A single tyrosine stands out on the face of this target: a broad aromatic ring on a short helix, with acidic side chains close by. The target is Immunity protein 50 of a polymorphic toxin system, from Streptomyces, and the sequence shown may be only one domain of it. Immunity proteins of this kind protect a bacterium from toxins made by itself or its kin. Everything here, structures and outcomes alike, is computed: a change in binding is a prediction, and nothing has been measured.

Target sequence: MELINLSDEEQGVVVRILRGGKFGEQPEYDFLEAEIIVSSHFAQGRLDLSISGYDLEVWRALLVSLSSGRSVTWLESGRSPRLIVNPEGDSGCAEISVYDAPVSQIEVTVPVSIDANWISRHRSKLDAIEREFPLI

The binder is a minibinder of 78 residues, with four strands followed by a long helix.

Starting binder sequence: QVHVHSKKDGDLRRFNVEFHVEEDGEDLRLTFFINVKDGEIEVTPHFPGVTEEEIERYSDLIEELEELAIEIVEEALQ

The tyrosine is the target's Y54. In the starting model, the binder's H3, H5, E18 and H20 all rest against it. Around it lie three other kinds of surface: acidic residues (E28, D30, D55, E57), a loop carrying the basic R79, and a greasy patch formed by F23, F31 and I136. The starting binder is the first reference. Each trial changes the current reference, and a substitution is carried forward only if the prediction improves.

In the computational model, does E54Q tighten or loosen the complex with the target? It loosens the complex, so the starting binder remains the reference. E54 sits on the binder's helix, where its negative charge forms a salt bridge with target R79. Glutamine is almost the same size but neutral, so it cannot keep that salt bridge. The loss of charge is a likely reason for the decline, though the model places the new complex too uncertainly for its contacts to be read.

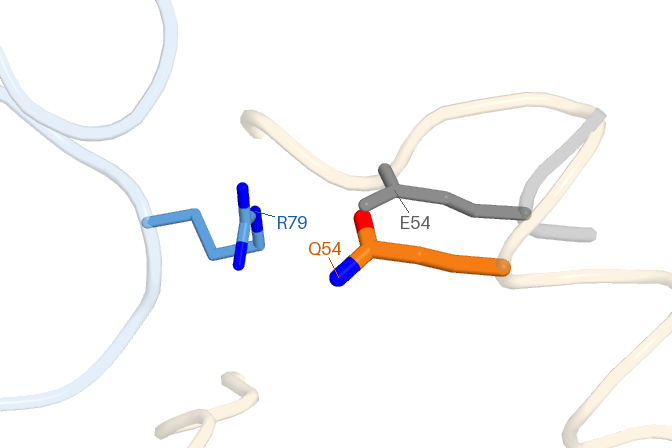
E54Q on the binder's helix beside target R79, with the old side chain in gray, the new one in orange and the target residue in blue. In every panel, a dashed line is a polar contact in that particular model; a bond that most other predictions lack is treated as absent in the text.

What does E54P do to the binder's predicted affinity for the target? It lowers it, and the reference does not change. The position is the same, and so is the partner, target R79. Proline is compact and uncharged, so it too gives up the salt bridge, which fits the result for glutamine. Again the predicted arrangement is too uncertain to show what replaces the lost contact.

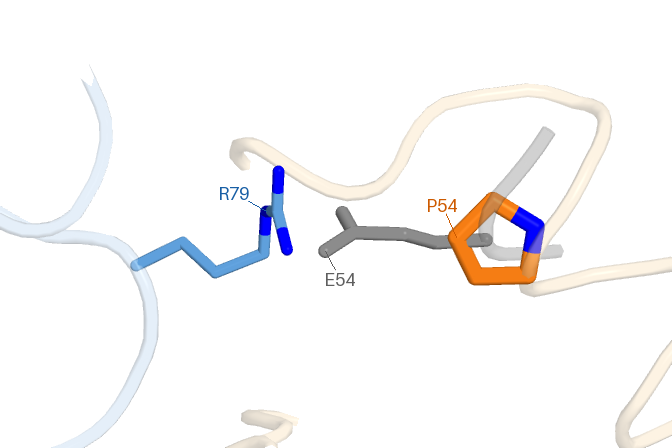
E54P on the binder's helix, with target R79 drawn.

Is E26K tolerated without loss of predicted affinity? No, predicted affinity is lost, and the reference stays as it is. E26 lies on the binder's third strand, at the edge of the interface, where it only grazes target R79. Lysine swaps a negative charge for a positive one. Bringing it near an arginine probably creates repulsion where there had been mild attraction, although the new complex is not modelled firmly enough to confirm this.

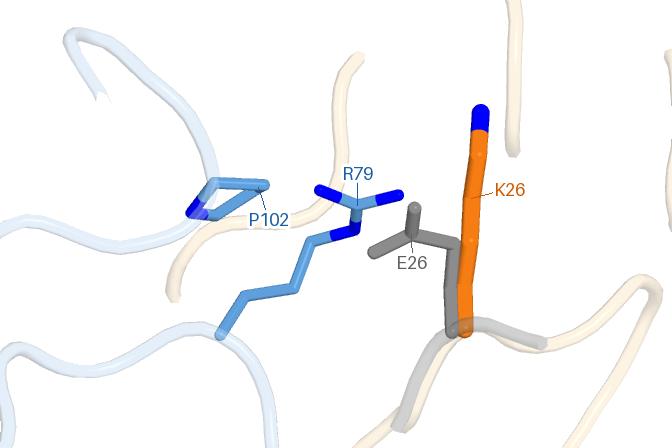
E26K on the binder's third strand, with target R79 and P102 drawn.

In the computational model, does P48F tighten or loosen the complex with the target? It loosens the complex, and the substitution is dropped. P48 is in the loop between the binder's last strand and its helix, resting against target S50. Phenylalanine is much larger, and a small polar serine offers it little. The added bulk may simply not fit here, but the model settles on no dependable placement, so this remains a guess.

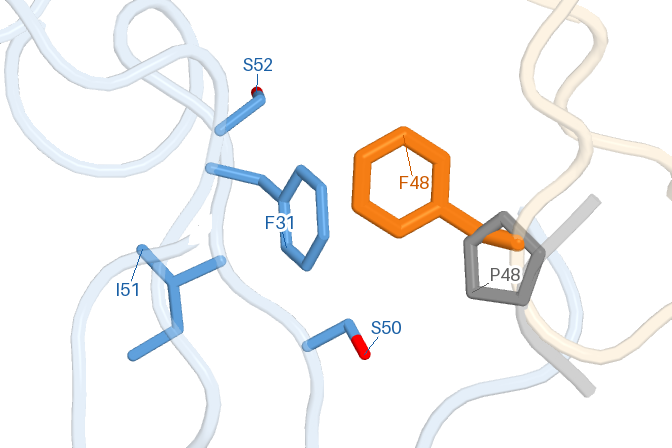
P48F in the binder's loop, with target F31, S50, I51 and S52 drawn.

What does H5M do to the binder's affinity for the target? Nothing meaningful; the predicted affinity holds steady, and the reference is kept. H5, on the binder's first strand, touches target G53, Y54 and I136, and its side chain hydrogen-bonds to E57 and to the backbone of I136. Methionine loses both hydrogen bonds and the contact with I136, but it still lies against G53, Y54 and E57. Its flexible, greasy side chain may recover through surface contact roughly what it gives up in polarity.

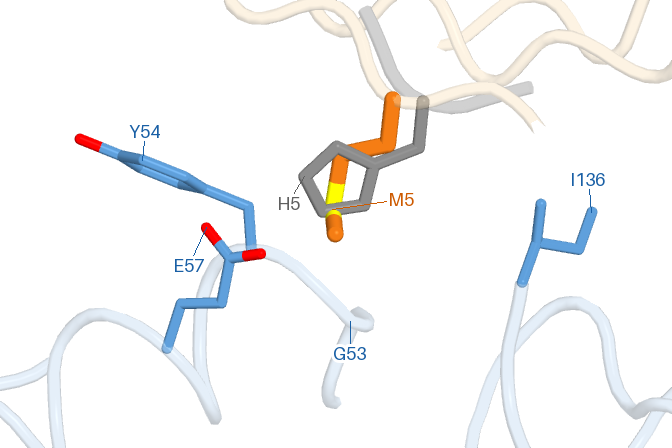
H5M on the binder's first strand, with target G53, Y54, E57 and I136 drawn.

Is H5W tolerated without loss of predicted affinity? No, predicted affinity is lost, and the reference stands. This is the same first-strand position, facing target G53, Y54, E57 and I136. Tryptophan is aromatic like histidine but far bulkier, and the space between these residues may be too small for it. The model offers no reliable position for the new ring, so the contacts cannot settle the matter.

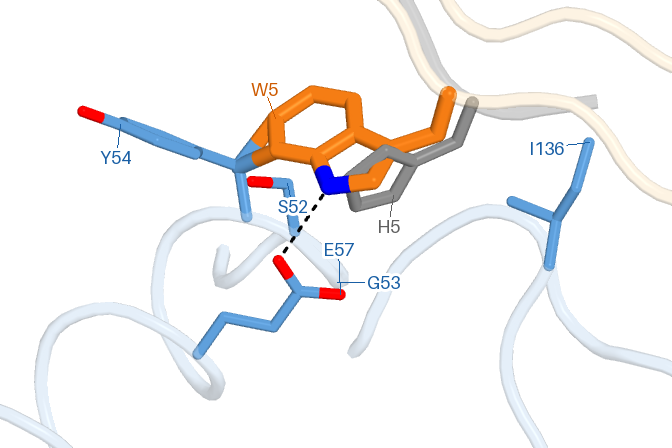
H5W on the binder's first strand, with target S52, G53, Y54, E57 and I136 drawn.

In the computational model, does D27N tighten or loosen the complex with the target? It tightens the complex, and D27N becomes part of the new reference. D27, on the binder's third strand, lies against target S77 and G78, forms a salt bridge with R82, and hydrogen-bonds to R79 through its own backbone. Asparagine is nearly the same size but neutral, and its only clear contact is with S77. The list of contacts has grown shorter while the prediction has improved, so the contacts do not explain this gain.

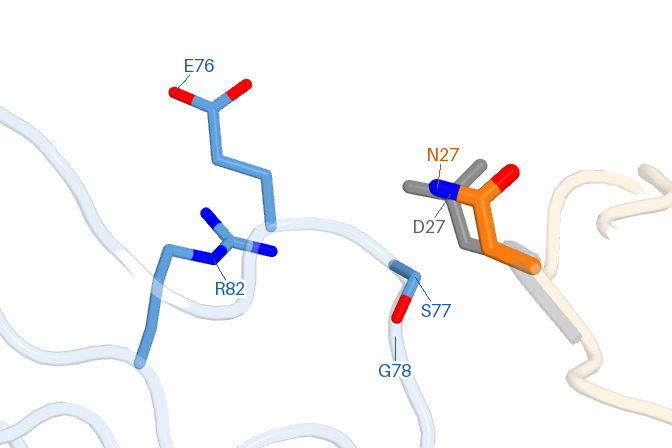
D27N on the binder's third strand, with target E76, S77, G78 and R82 drawn.

What does Q1G do to the binder's predicted affinity for the target? It raises it, and Q1G joins the reference. Residue 1 is at the very start of the binder's first strand and has no lasting contact with the target, either as glutamine or as glycine. The changes appear elsewhere: the binder's N27 now also rests on target G78, and its N35 hydrogen-bonds to the backbone of F23. How a terminal residue would bring these about is not evident, so the cause stays open.

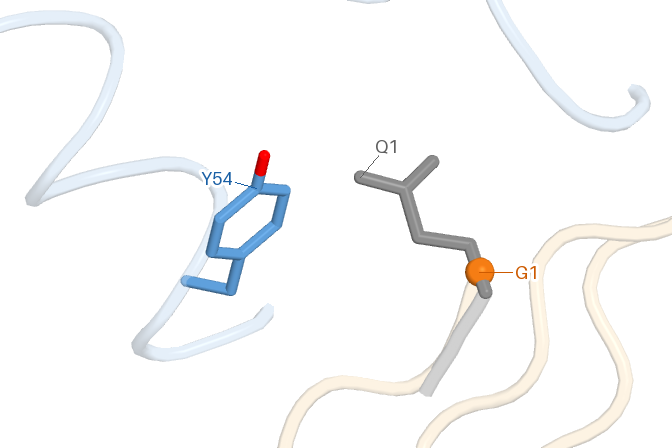
Q1G at the start of the binder, with target Y54 drawn.

Is H5L tolerated without loss of predicted affinity? No, predicted affinity is lost, and the reference is unchanged. Leucine keeps only the contact with target G53, losing Y54, I136 and the hydrogen bonds to E57 and the I136 backbone. Methionine also lacks those hydrogen bonds, yet it holds on to Y54 and reaches E57. The shorter leucine probably covers too little surface to compensate. Nearby, the binder's H3 and E18 gain contacts with Y54, but N27 loses G78 and N35 loses its hydrogen bond to F23.

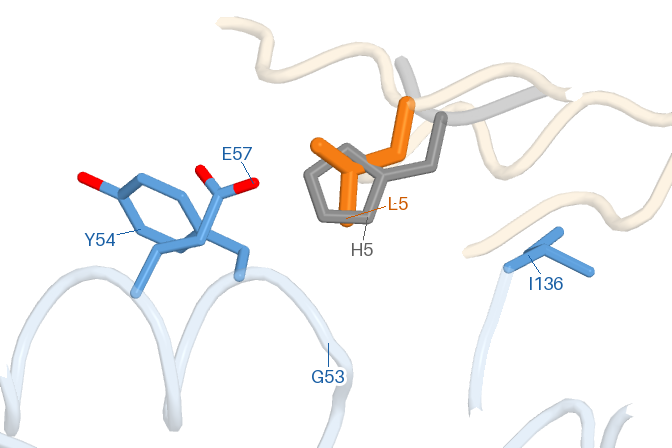
H5L on the binder's first strand, with target G53, Y54, E57 and I136 drawn.

In the computational model, does V50Y tighten or loosen the complex with the target? It tightens the complex by a large margin, and V50Y is carried forward. V50 sits in the loop just before the binder's helix, and its small side chain only brushes target R79. Tyrosine lies firmly against that arginine. A broad aromatic ring covers more of a long, positively charged side chain than valine can, which is a plausible source of the gain. H3 and E18 also pick up contacts with target Y54, and N27 now bonds to G78 backbone to backbone.

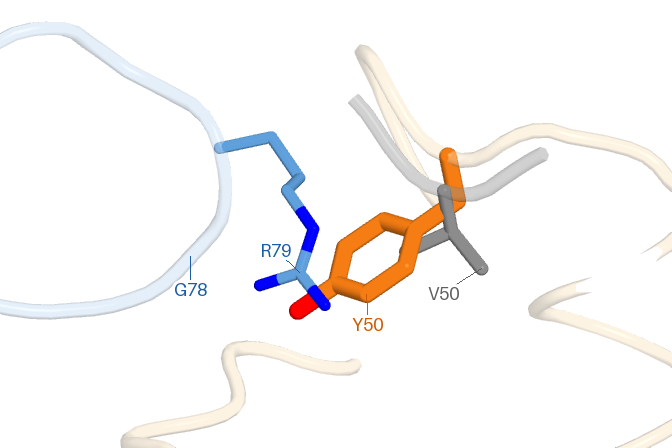
V50Y in the binder's loop, with target G78 and R79 drawn.

What does E18S do to the binder's predicted affinity for the target? It lowers it severely, so the reference keeps its glutamate. E18, on the binder's second strand, hydrogen-bonds to target S52 and lies against Y54, despite sitting near the negative charge of D55. Serine should ease that repulsion, but it is too short to keep any lasting contact with the target. The lost reach probably matters more than the relief. The binder's H5 and H20 also lose contacts, with G53 and S77 respectively.

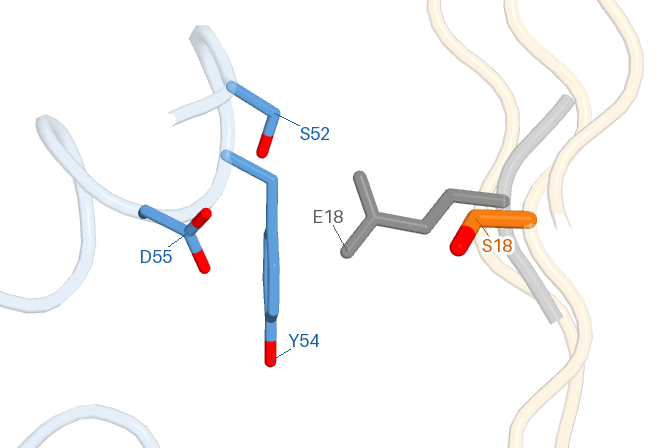
E18S on the binder's second strand, with target S52, Y54 and D55 drawn.

Is H5R + K7V tolerated without loss of predicted affinity? Yes, and predicted affinity even improves; both substitutions enter the reference. They are neighbors on the binder's first strand. R5 touches target G53, Y54 and I136, hydrogen-bonds to the backbone of I136, and adds a salt bridge with E57. V7 gives up the lysine's salt bridge with E28 but still rests on E28 and I136. R14 loses its polar contacts with E28, L12 leaves Q26, and H46 gains F23. The new charge pairing with E57 is a reasonable explanation, but the two changes were made together, so neither can be credited alone.

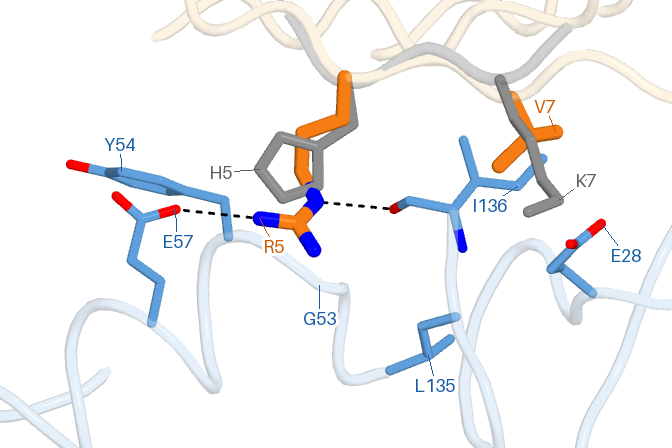
H5R + K7V on the binder's first strand, with target E28, G53, Y54, E57, L135 and I136 drawn.

In the computational model, does R14P tighten or loosen the complex with the target? It loosens the complex badly, and the reference retains R14. This residue is on the binder's second strand, where it touches target Q26 and I136, hydrogen-bonds to Q26 and forms a salt bridge with D30. Proline still rests against Q26 and I136, but both polar links disappear. Surface contact alone therefore seems insufficient here, and the missing positive charge is a likely part of the reason.

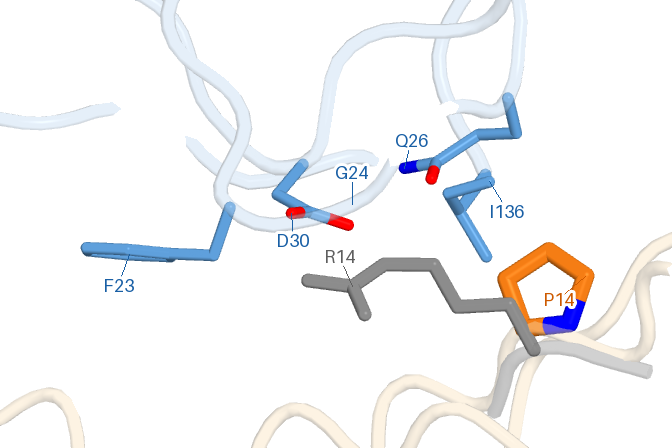
R14P on the binder's second strand, with target F23, G24, Q26, D30 and I136 drawn.

What does Y58F do to the binder's affinity for the target? Nothing meaningful; the predicted affinity holds steady, and the reference is kept. Y58 is on the binder's helix and makes no lasting contact with the target. Phenylalanine, which merely lacks the hydroxyl group, comes no closer than a light brush with R79. With so little at stake at the interface, a flat result is unsurprising.

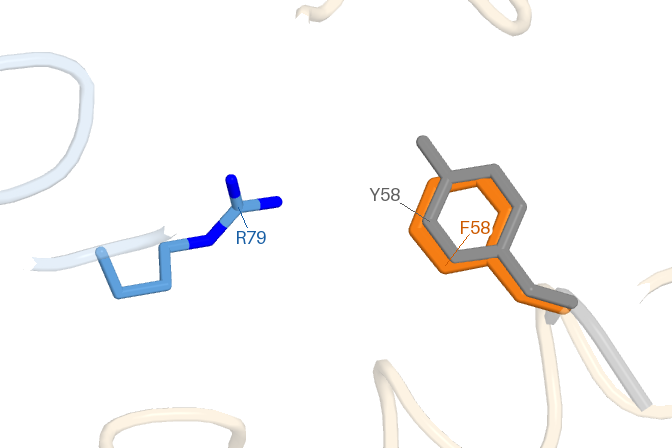
Y58F on the binder's helix, with target R79 drawn.

Is E54D tolerated without loss of predicted affinity? Yes, it is tolerated with predicted affinity unchanged, and the reference remains. This returns to the helix position that pairs with target R79. Aspartate is shorter than glutamate but equally negative, and the salt bridge survives. Beside the losses predicted for glutamine and proline, this suggests that the charge matters more than the exact length of the side chain.

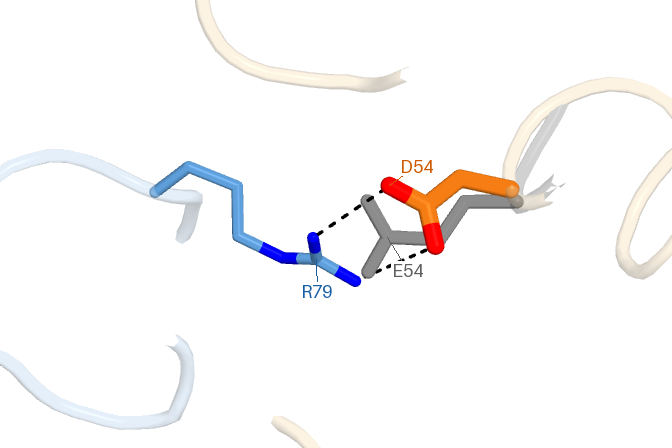
E54D on the binder's helix, with target R79 drawn.

In the computational model, does L68E tighten or loosen the complex with the target? Neither; the modelled complex is essentially unchanged, and the reference stays. L68 is farther along the binder's helix, away from the target. Neither leucine nor glutamate makes a lasting contact there, so even a change from greasy to charged has little direct way to affect the interface.

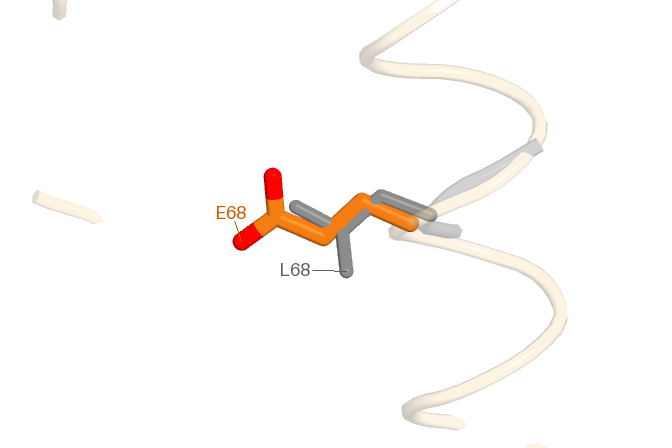
L68E on the binder's helix, with no target residue close enough to be drawn.

What does S6Y + T44A do to the binder's predicted affinity for the target? It lowers it, and neither substitution is kept. S6, on the first strand, has only a glancing contact with target I136, and the larger tyrosine does no better. T44, on the fourth strand, rests on F23, as alanine does in its place. Elsewhere R14 regains its polar contacts with E28, while H46 loses F23. These mixed changes do not clearly account for the decline, and the pair cannot be separated.

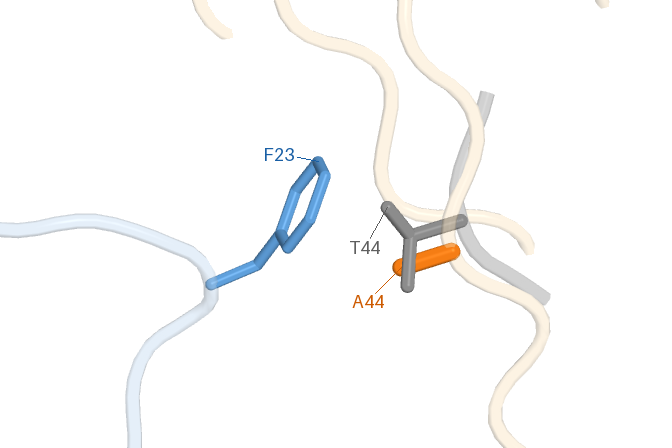
T44A on the binder's fourth strand, with target F23 drawn.

The best design overall is therefore the reference that came out of H5R + K7V. It carries Q1G, H5R, K7V, D27N and V50Y, and it is predicted to bind far better than the starting binder.

Final binder sequence: GVHVRSVKDGDLRRFNVEFHVEEDGENLRLTFFINVKDGEIEVTPHFPGYTEEEIERYSDLIEELEELAIEIVEEALQ

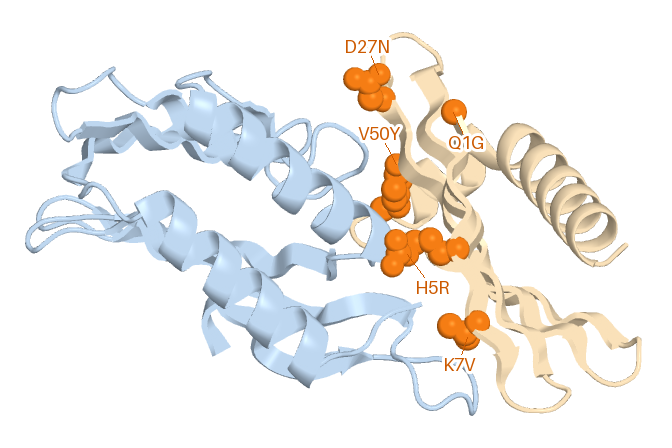
The whole final complex, with the target in pale blue, the binder in pale orange and the side chains that differ from the start as orange spheres.

What, then, does this target want from a binder? The predictions favor a negative charge at position 54 to pair with target R79: glutamate and aspartate serve equally well, while glutamine and proline do not. They favor a broad aromatic at position 50 against the same arginine, and no positive charge at position 26 nearby. At position 18, glutamate reaches S52 and Y54, and serine falls far short. At position 14, arginine answers D30 and Q26 in a way that proline cannot.

Position 5 needs a side chain that reaches across G53 and Y54 toward E57. Methionine matches histidine, leucine and tryptophan do worse, and arginine looks promising, though it was tried only together with K7V. Asparagine is favored over aspartate at position 27, and glycine over glutamine at position 1, for reasons the contacts leave unclear. It is best to avoid a bulky ring at position 48, and to treat S6Y + T44A as an unfavorable pair without blaming either half. Positions 58 and 68, which have little contact with the target, appear free to vary, at least for the substitutions tried.